# Designing a minibinder against a Methylobacterium PAS domain

The target was a PAS domain-containing protein from an unclassified Methylobacterium.

Target sequence: MTALELLRAVAHNAPVGVVVTDATIDLPGPTILYVNAAFGRLVGRDPGSLIGLSPRFMQGKETRRAQLDSFRRAMTAGVRFHGYLTNYRADGTRYRAEIDCRPLRSADGRIENFVSFEREVVRRVGR

Starting minibinder: MSEKFKFELEGLSRKELLDLIIDIMWELMEKIEKNGDTNKAKYKKLIDELDQVRKTYYKKIKEEE

Here is the predicted structure of the unmutated complex.
Amino acid sequence: MTALELLRAVAHNAPVGVVVTDATIDLPGPTILYVNAAFGRLVGRDPGSLIGLSPRFMQGKETRRAQLDSFRRAMTAGVRFHGYLTNYRADGTRYRAEIDCRPLRSADGRIENFVSFEREVVRRVGR
Amino acid sequence: MSEKFKFELEGLSRKELLDLIIDIMWELMEKIEKNGDTNKAKYKKLIDELDQVRKTYYKKIKEEE
Repeated sequence: MTALELLRAVAHNAPVGVVVTDATIDLPGPTILYVNAAFGRLVGRDPGSLIGLSPRFMQGKETRRAQLDSFRRAMTAGVRFHGYLTNYRADGTRYRAEIDCRPLRSADGRIENFVSFEREVVRRVGR
Repeated sequence: MSEKFKFELEGLSRKELLDLIIDIMWELMEKIEKNGDTNKAKYKKLIDELDQVRKTYYKKIKEEE
């Protein structure tokens, strides 16, 4: 059993969205290796249909560049990102995503994957 | 899992239960990363706790429907 297989076993039924990618940061990556059912419900797509895509597909007009840059910097530095993005479901509706992401490292310290926990949060009015 | 842990979960809000799920999953991942060992039995306590919190969360959602 690999670390990824164990993670999938515990994430499968979790009520929060879970996304696992490869370690690629530059376009066209990162590439989705695993998502759970809760993430499929957030996006409005079958989890299997998301494998091989990049999470970048969820970006749209209201997704803020500063938050994307912050996320990219954290992943490049190999540290945790905890923040918010505007994401888009398959039907084109948007939601505010709270994202908590960090690298998963091999025994030799190299980043093998990024693991994200994602959930929808209520959008604040104003400001 | 102790009955004390189960009792304490019933007092948590939906948000607190979700936060706890995320915390347990991070702890599990940190231990796997540190140990380099994916033998599920080594993480049985955390996996059982995660399962109990997950079940409590879904029960609370169903009741608050």

Every structure and binding outcome described here was computed, not measured.

## The second helix and its neighbors

The first design changed binder lysine 15 to arginine, leucine 18 to methionine and methionine 25 to arginine. Lys15 had sat near the target's Arg119, Leu18 against Pro15 and Val16, and Met25 against Val10, Ala11 and Phe117. The substitutions left a far weaker predicted binder, with no reliable placement on the target. Burying a charge at position 25 was a plausible cause, though untested alone.

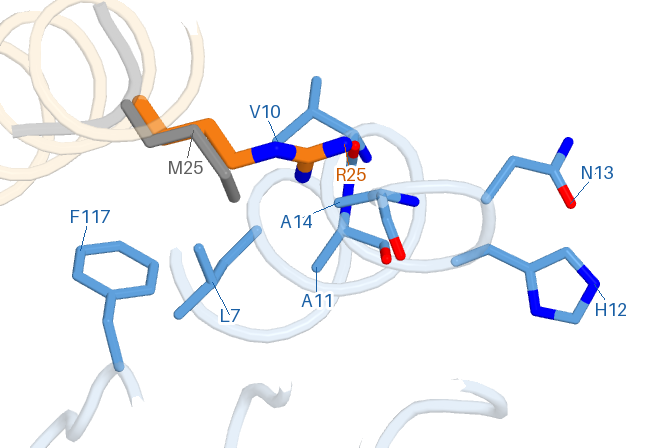
Methionine 25 to arginine, overlaid on the parent's pose near target Val10, Ala11 and Phe117, with the old side chain gray, the new one orange and target residues blue. Here and below, any dashes link polar atoms that lie close in one sampled model; a bond that most other predictions lack is treated as absent in the text.

Next came aspartate 19 to arginine and isoleucine 47 to histidine, replacing a salt bridge to the target's Arg119 and packing against Val10. Predicted affinity fell. Arg19 paired with the target's Glu98 and Asp100 and hydrogen-bonded to His82, but approached the positive Arg80, while His47 only grazed Leu6 and Val10. Repulsion or poorer packing may have outweighed the new bonds.

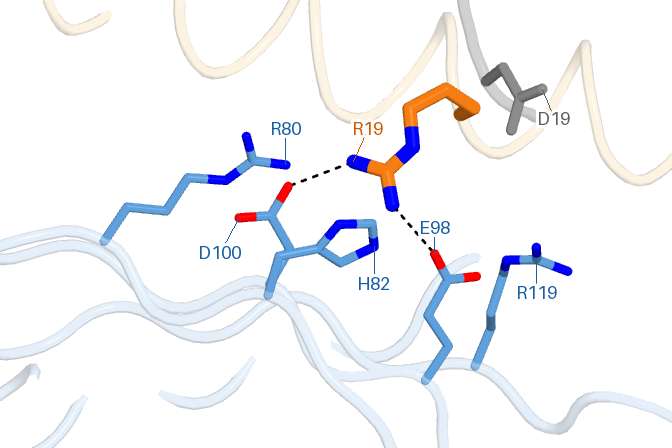
Aspartate 19 to arginine, with target Arg80, His82, Glu98, Asp100 and Arg119.

Leucine 28 to asparagine and glutamate 30 to proline altered residues that had met the target's Val10 and Arg102, respectively. The change sharply decreased predicted affinity, and no dependable complex emerged. Proline tends to disrupt helices and asparagine replaces a greasy side chain poorly, so either could have been responsible.

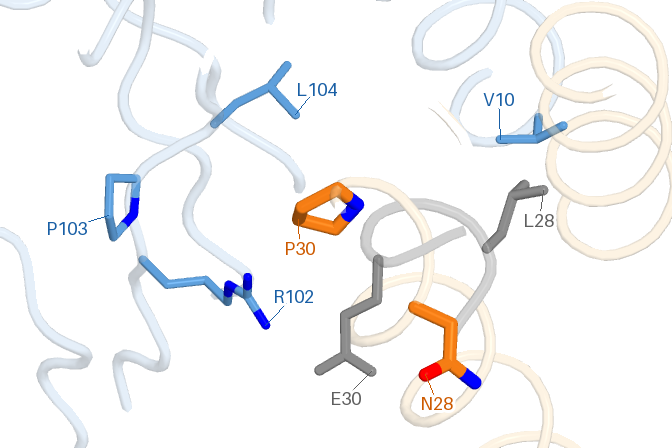
Leucine 28 to asparagine and glutamate 30 to proline, overlaid on the parent's pose near target Val10 and Arg102.

Another design combined leucine 28 to tyrosine with leucine 50 to valine. Both leucines had rested on the target's Val10. The binder was expected to hold far less tightly, and its position was uncertain. A bulkier residue and a shorter one may have spoiled the fit around Val10.

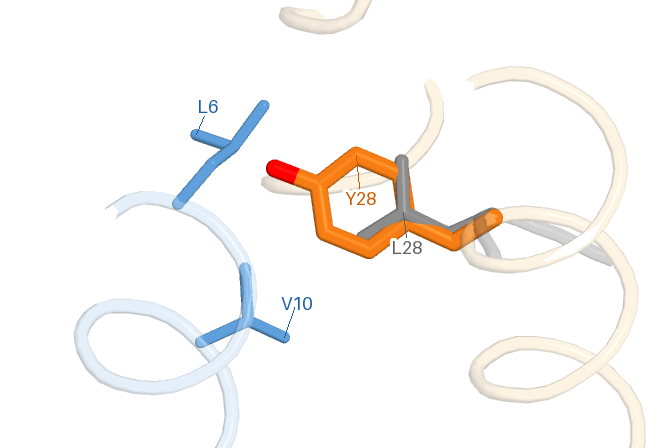
Leucine 28 to tyrosine, with target Leu6 and Val10.

## The edges of the interface

Aspartate 19 to serine revisited the salt bridge with the target's Arg119. This left an about equally good predicted binder, and the starting design remained the parent sequence. Ser19 hydrogen-bonded to Arg119, and binder Lys15 no longer sat near that like charge. A negative charge here appeared dispensable.

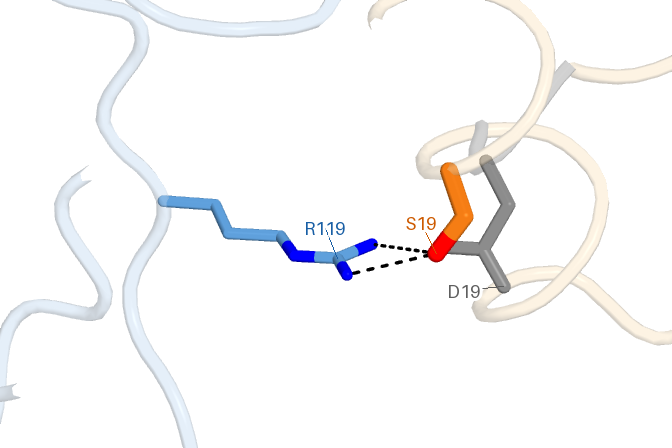
Aspartate 19 to serine, with target Arg119.

Threonine 38 to serine modified a binder loop that had hydrogen-bonded to the backbone of the target's Met1 and nestled against Met1, Thr2 and Ala3. Computed affinity held steady. Ser38 packed only against Thr2 but bonded to the backbone of Met1 and Thr2, suggesting that threonine's methyl group mattered little.

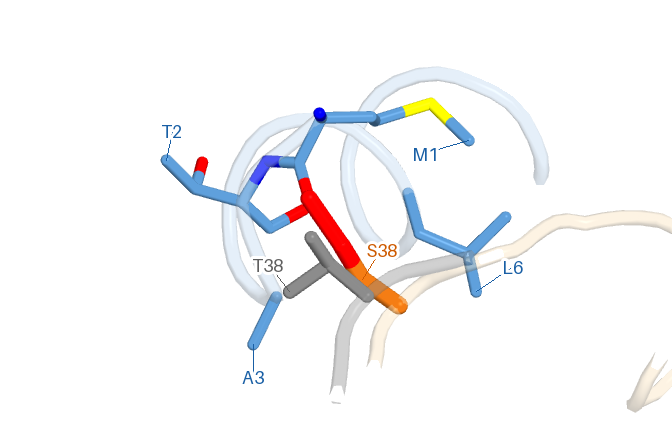
Threonine 38 to serine, with target Met1, Thr2, Ala3 and Leu6.

## Around the target's Pro15

Leucine 18 to isoleucine was paired with tyrosine 57 to leucine. Both original residues had touched the target's Pro15, and Leu18 also Val16. The pair decreased predicted affinity. Leu57 still reached Pro15, but Ile18 lay against Arg119 instead, and binder Tyr58 lost Pro15 too. Thinner coverage of the proline may explain the decline.

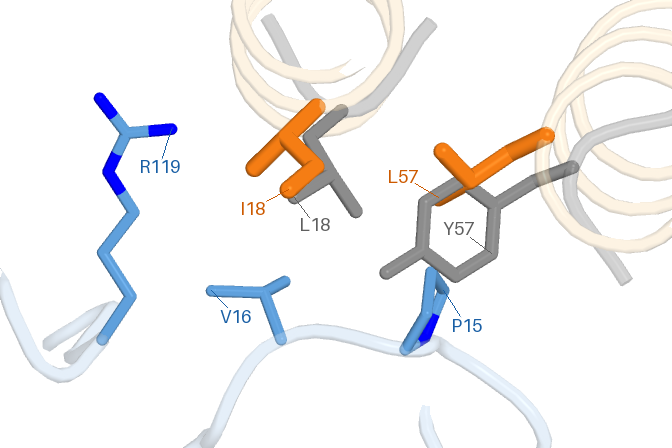
Leucine 18 to isoleucine and tyrosine 57 to leucine, with target Pro15, Val16 and Arg119.

Tyrosine 57 to arginine, on its own, replaced a ring that had leaned on the target's Pro15. The binder was predicted to bind far less tightly, without a trustworthy pose. Aromatic rings pack well against proline, and a flexible, charged side chain probably could not do the same job.

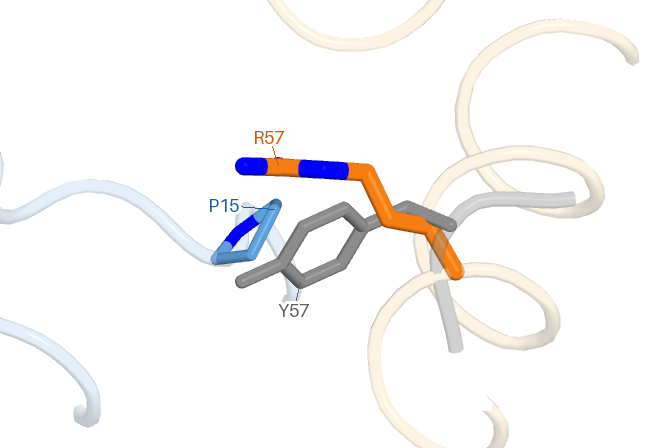
Tyrosine 57 to arginine, overlaid on the parent's pose beside target Pro15.

## The hydrophobic center and its rim

The next design changed lysine 15 to serine, methionine 29 to leucine and arginine 54 to alanine. Lys15 had neighbored the target's Arg119, Met29 had touched Leu7, Val115 and Phe117, and Arg54 had lain against Asn13. The result was a stronger predicted binder, which became the parent sequence. Ser15 only brushed Arg119, Ala54 barely reached Pro15, and Leu29 kept just Leu7. Relief of charge repulsion may have helped, but these sparser contacts did not explain the gain.

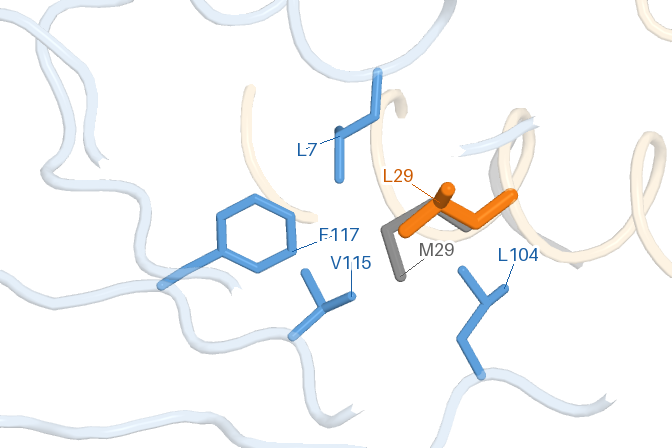
Methionine 29 to leucine, with target Leu7, Leu104, Val115 and Phe117.

Leucine 18 to tyrosine, threonine 38 to glycine and leucine 50 to asparagine followed. In the parent, Leu18 touched the target's Pro15 and Arg119, Thr38 held its first residues, and Leu50 met Val10. Modelled affinity fell. Tyr18 added Val16 and Asn50 still met Val10, but Gly38 lost the hydrogen bond to Met1, and binder Asp19 lost its salt bridge. A looser loop or a polar group against Val10 could have been the cost.

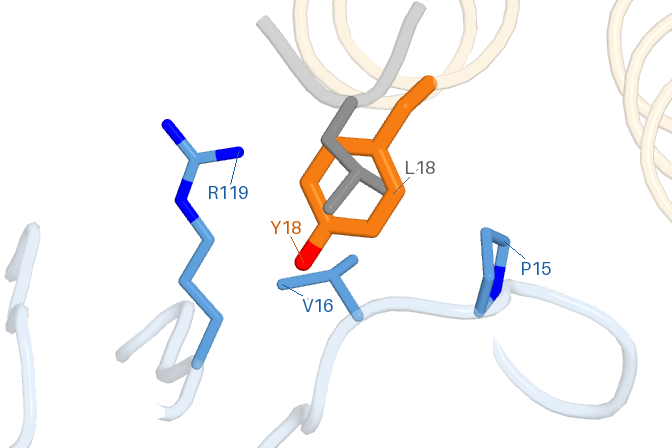
Leucine 18 to tyrosine, with target Pro15, Val16 and Arg119.

Serine 15 to lysine came with methionine 25 to phenylalanine. Ser15 had skimmed the target's Arg119, while Met25 touched Ala11 and Phe117. The change did not appreciably alter predicted affinity, and the parent stayed. Phe25 additionally reached Val10 and Ala14, but Lys15 restored the like charge near Arg119, so the effects may have cancelled.

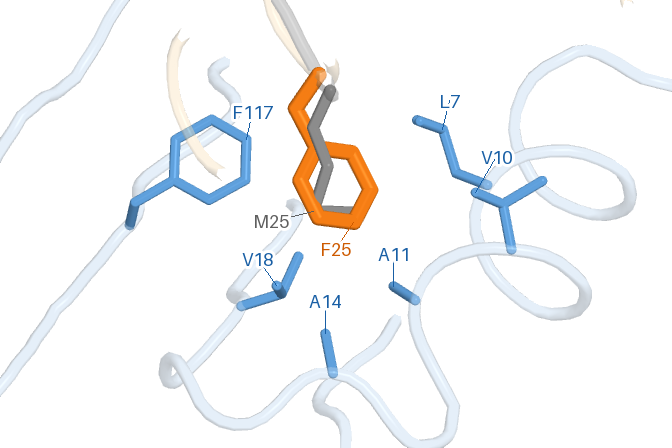
Methionine 25 to phenylalanine, with target Leu7, Val10, Ala11, Ala14 and Phe117.

Methionine 25 to phenylalanine was then combined with tyrosine 58 to asparagine. Tyr58 had covered the target's Pro15 and hydrogen-bonded to the backbone of Asn13. The binder was expected to bind about as tightly, and neither substitution was kept. Phe25 spread over the target's Leu7, Val10, Ala11, Ala14 and Phe117, whereas Asn58 lost the bond and hardly touched Pro15, perhaps another even trade.

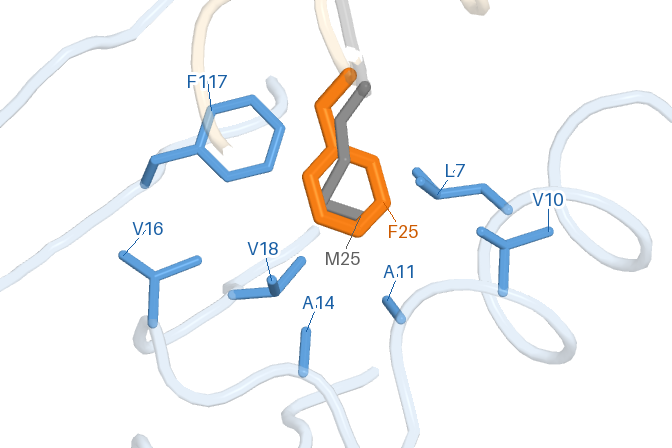
Methionine 25 to phenylalanine, with target Leu7, Val10, Ala11, Ala14, Val16 and Phe117.

## The target's strands and adjoining loops

Tryptophan 26 to histidine replaced a large ring that had hydrogen-bonded to the target's Asp100 and packed against Asp100, Cys101, Arg102, Val115 and Phe117. This single substitution left a stronger predicted binder and was carried forward. His26 hydrogen-bonded to both Arg80 and Asp100 while staying against Arg102 and Phe117. Binder Leu29 gained Arg102 and Val115, although Glu30 lost its salt bridge. A smaller ring able to donate and accept hydrogen bonds seemed to suit this charged rim.

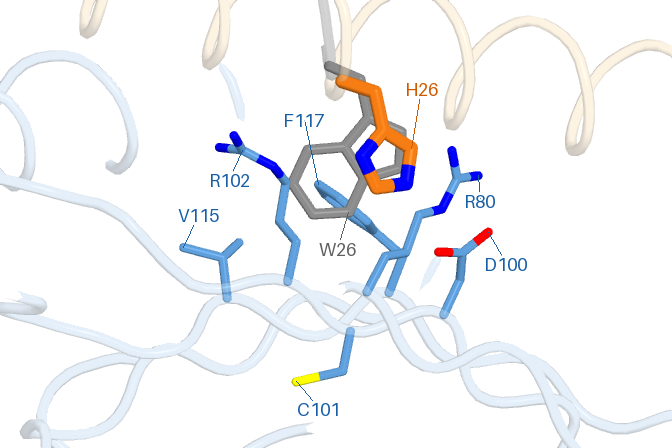
Tryptophan 26 to histidine, with target Arg80, Asp100, Arg102, Val115 and Phe117.

Isoleucine 21 to aspartate then joined methionine 25 to phenylalanine. Ile21 had touched the target's Pro15, and Met25 its Val10, Ala11 and Phe117. Predicted affinity rose, making this the parent sequence. Asp21 retained Pro15 and hydrogen-bonded to the backbone of Val16, while Phe25 added Leu7, Ala14 and Val16. Binder Tyr58 gained bonds to the target's Arg41 and the backbone of Ala14. Polar anchoring and fuller packing may have worked together.

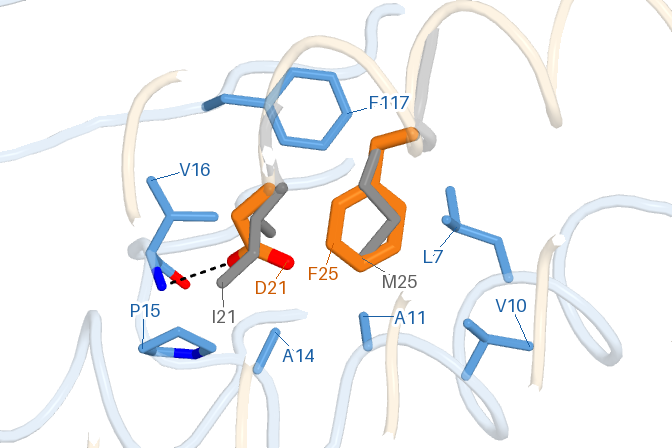
Isoleucine 21 to aspartate and methionine 25 to phenylalanine, with target Val10, Ala14, Pro15, Val16 and Phe117.

Phenylalanine 25 to valine shrank the side chain spanning that patch, from the target's Leu7 to Val16 and Phe117. The change decreased computed affinity. Val25 reached only Phe117, and binder Asp21 lost its bond to Val16. Valine was apparently too short to fill the space.

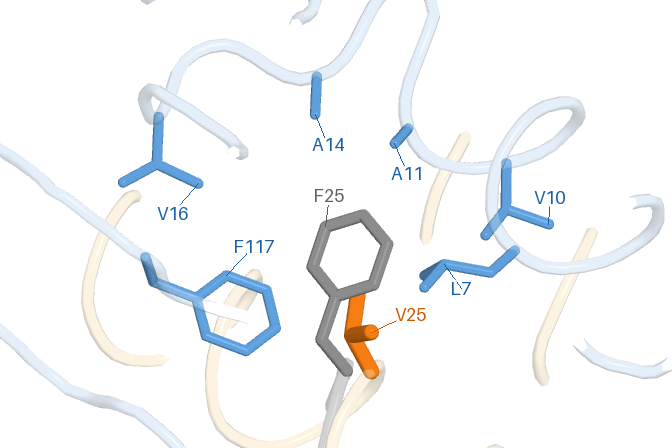
Phenylalanine 25 to valine, with target Leu7, Val10, Ala11, Ala14, Val16 and Phe117.

Aspartate 23 to glutamate accompanied threonine 38 to serine. Asp23 had made no consistent contact, while Thr38 held the target's first residues. The binder was predicted to bind about as tightly, so the parent stood. Glu23 formed a salt bridge with the target's Arg80 but neared the negative Asp100, possibly offsetting the benefit. Ser38 bonded to the backbone of Met1 and Ala3.

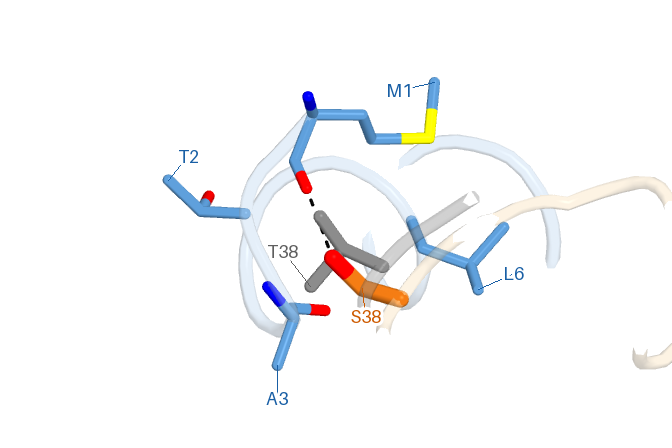
Threonine 38 to serine, with target Met1, Thr2, Ala3 and Leu6.

Leucine 29 to glutamine was tried with leucine 50 to isoleucine and tyrosine 57 to serine. Leu29 had touched the target's Leu7, Arg102, Val115 and Phe117, Leu50 its Val10, and Tyr57 its Pro15. These substitutions left a far weaker predicted binder. Ile50 and Ser57 kept their partners, but Gln29 gave up Arg102, Val115 and Phe117 for Leu104 and a bond to the backbone of Pro103. Binder Asp21 and His26 lost their bonds to Val16 and Arg80. Polarity at 29 and the missing ring at 57 were both plausible causes.

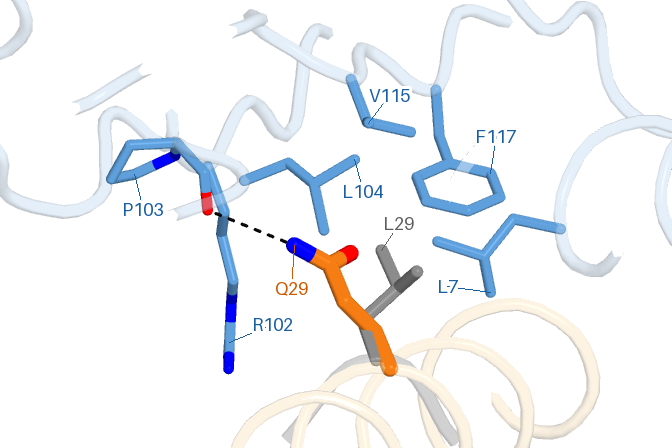
Leucine 29 to glutamine, with target Leu7, Arg102, Pro103, Leu104, Val115 and Phe117.

## What this target wants

The best design carried Ser15, Asp21, Phe25, His26, Leu29 and Ala54. It was predicted to bind far better than the starting minibinder, with a confidently modelled interface.

Final sequence: MSEKFKFELEGLSRSELLDLDIDIFHELLEKIEKNGDTNKAKYKKLIDELDQVAKTYYKKIKEEE

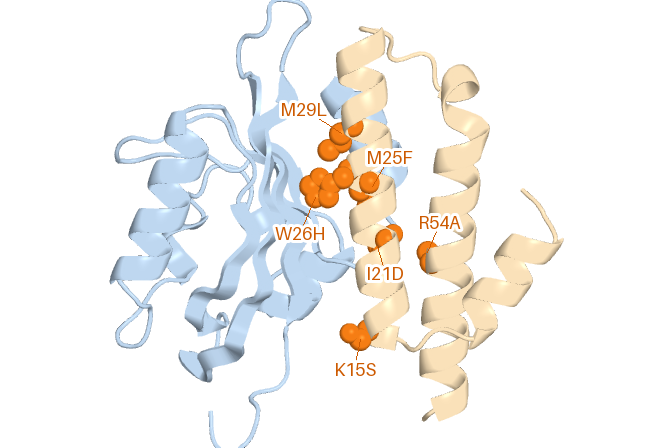
The final complex, with the target pale blue, the binder pale orange and substituted side chains as orange spheres.

The predictions favored a hydrophobic center, with binder Phe25 and Leu29 covering the target's Leu7 and Phe117, and Phe25, Ile47 and Leu50 against Val10. Binder Leu18, Tyr57 and Tyr58 enclosed the target's Pro15, and every design that replaced Tyr57 fared worse.

At the rim, they favored compact hydrogen-bonding residues: histidine at 26 for the target's Arg80 and Asp100 and, alongside Phe25, aspartate at 21 for the backbone of Val16. Serine or aspartate served at 19, and serine or threonine at 38.

The predictions argued against a short side chain at 25 and arginine at 57. Less certainly, since these came in combination, they disfavored positive charge near the target's arginines, proline within the second helix, and polar residues at 25, 28, 29, 47 or 50.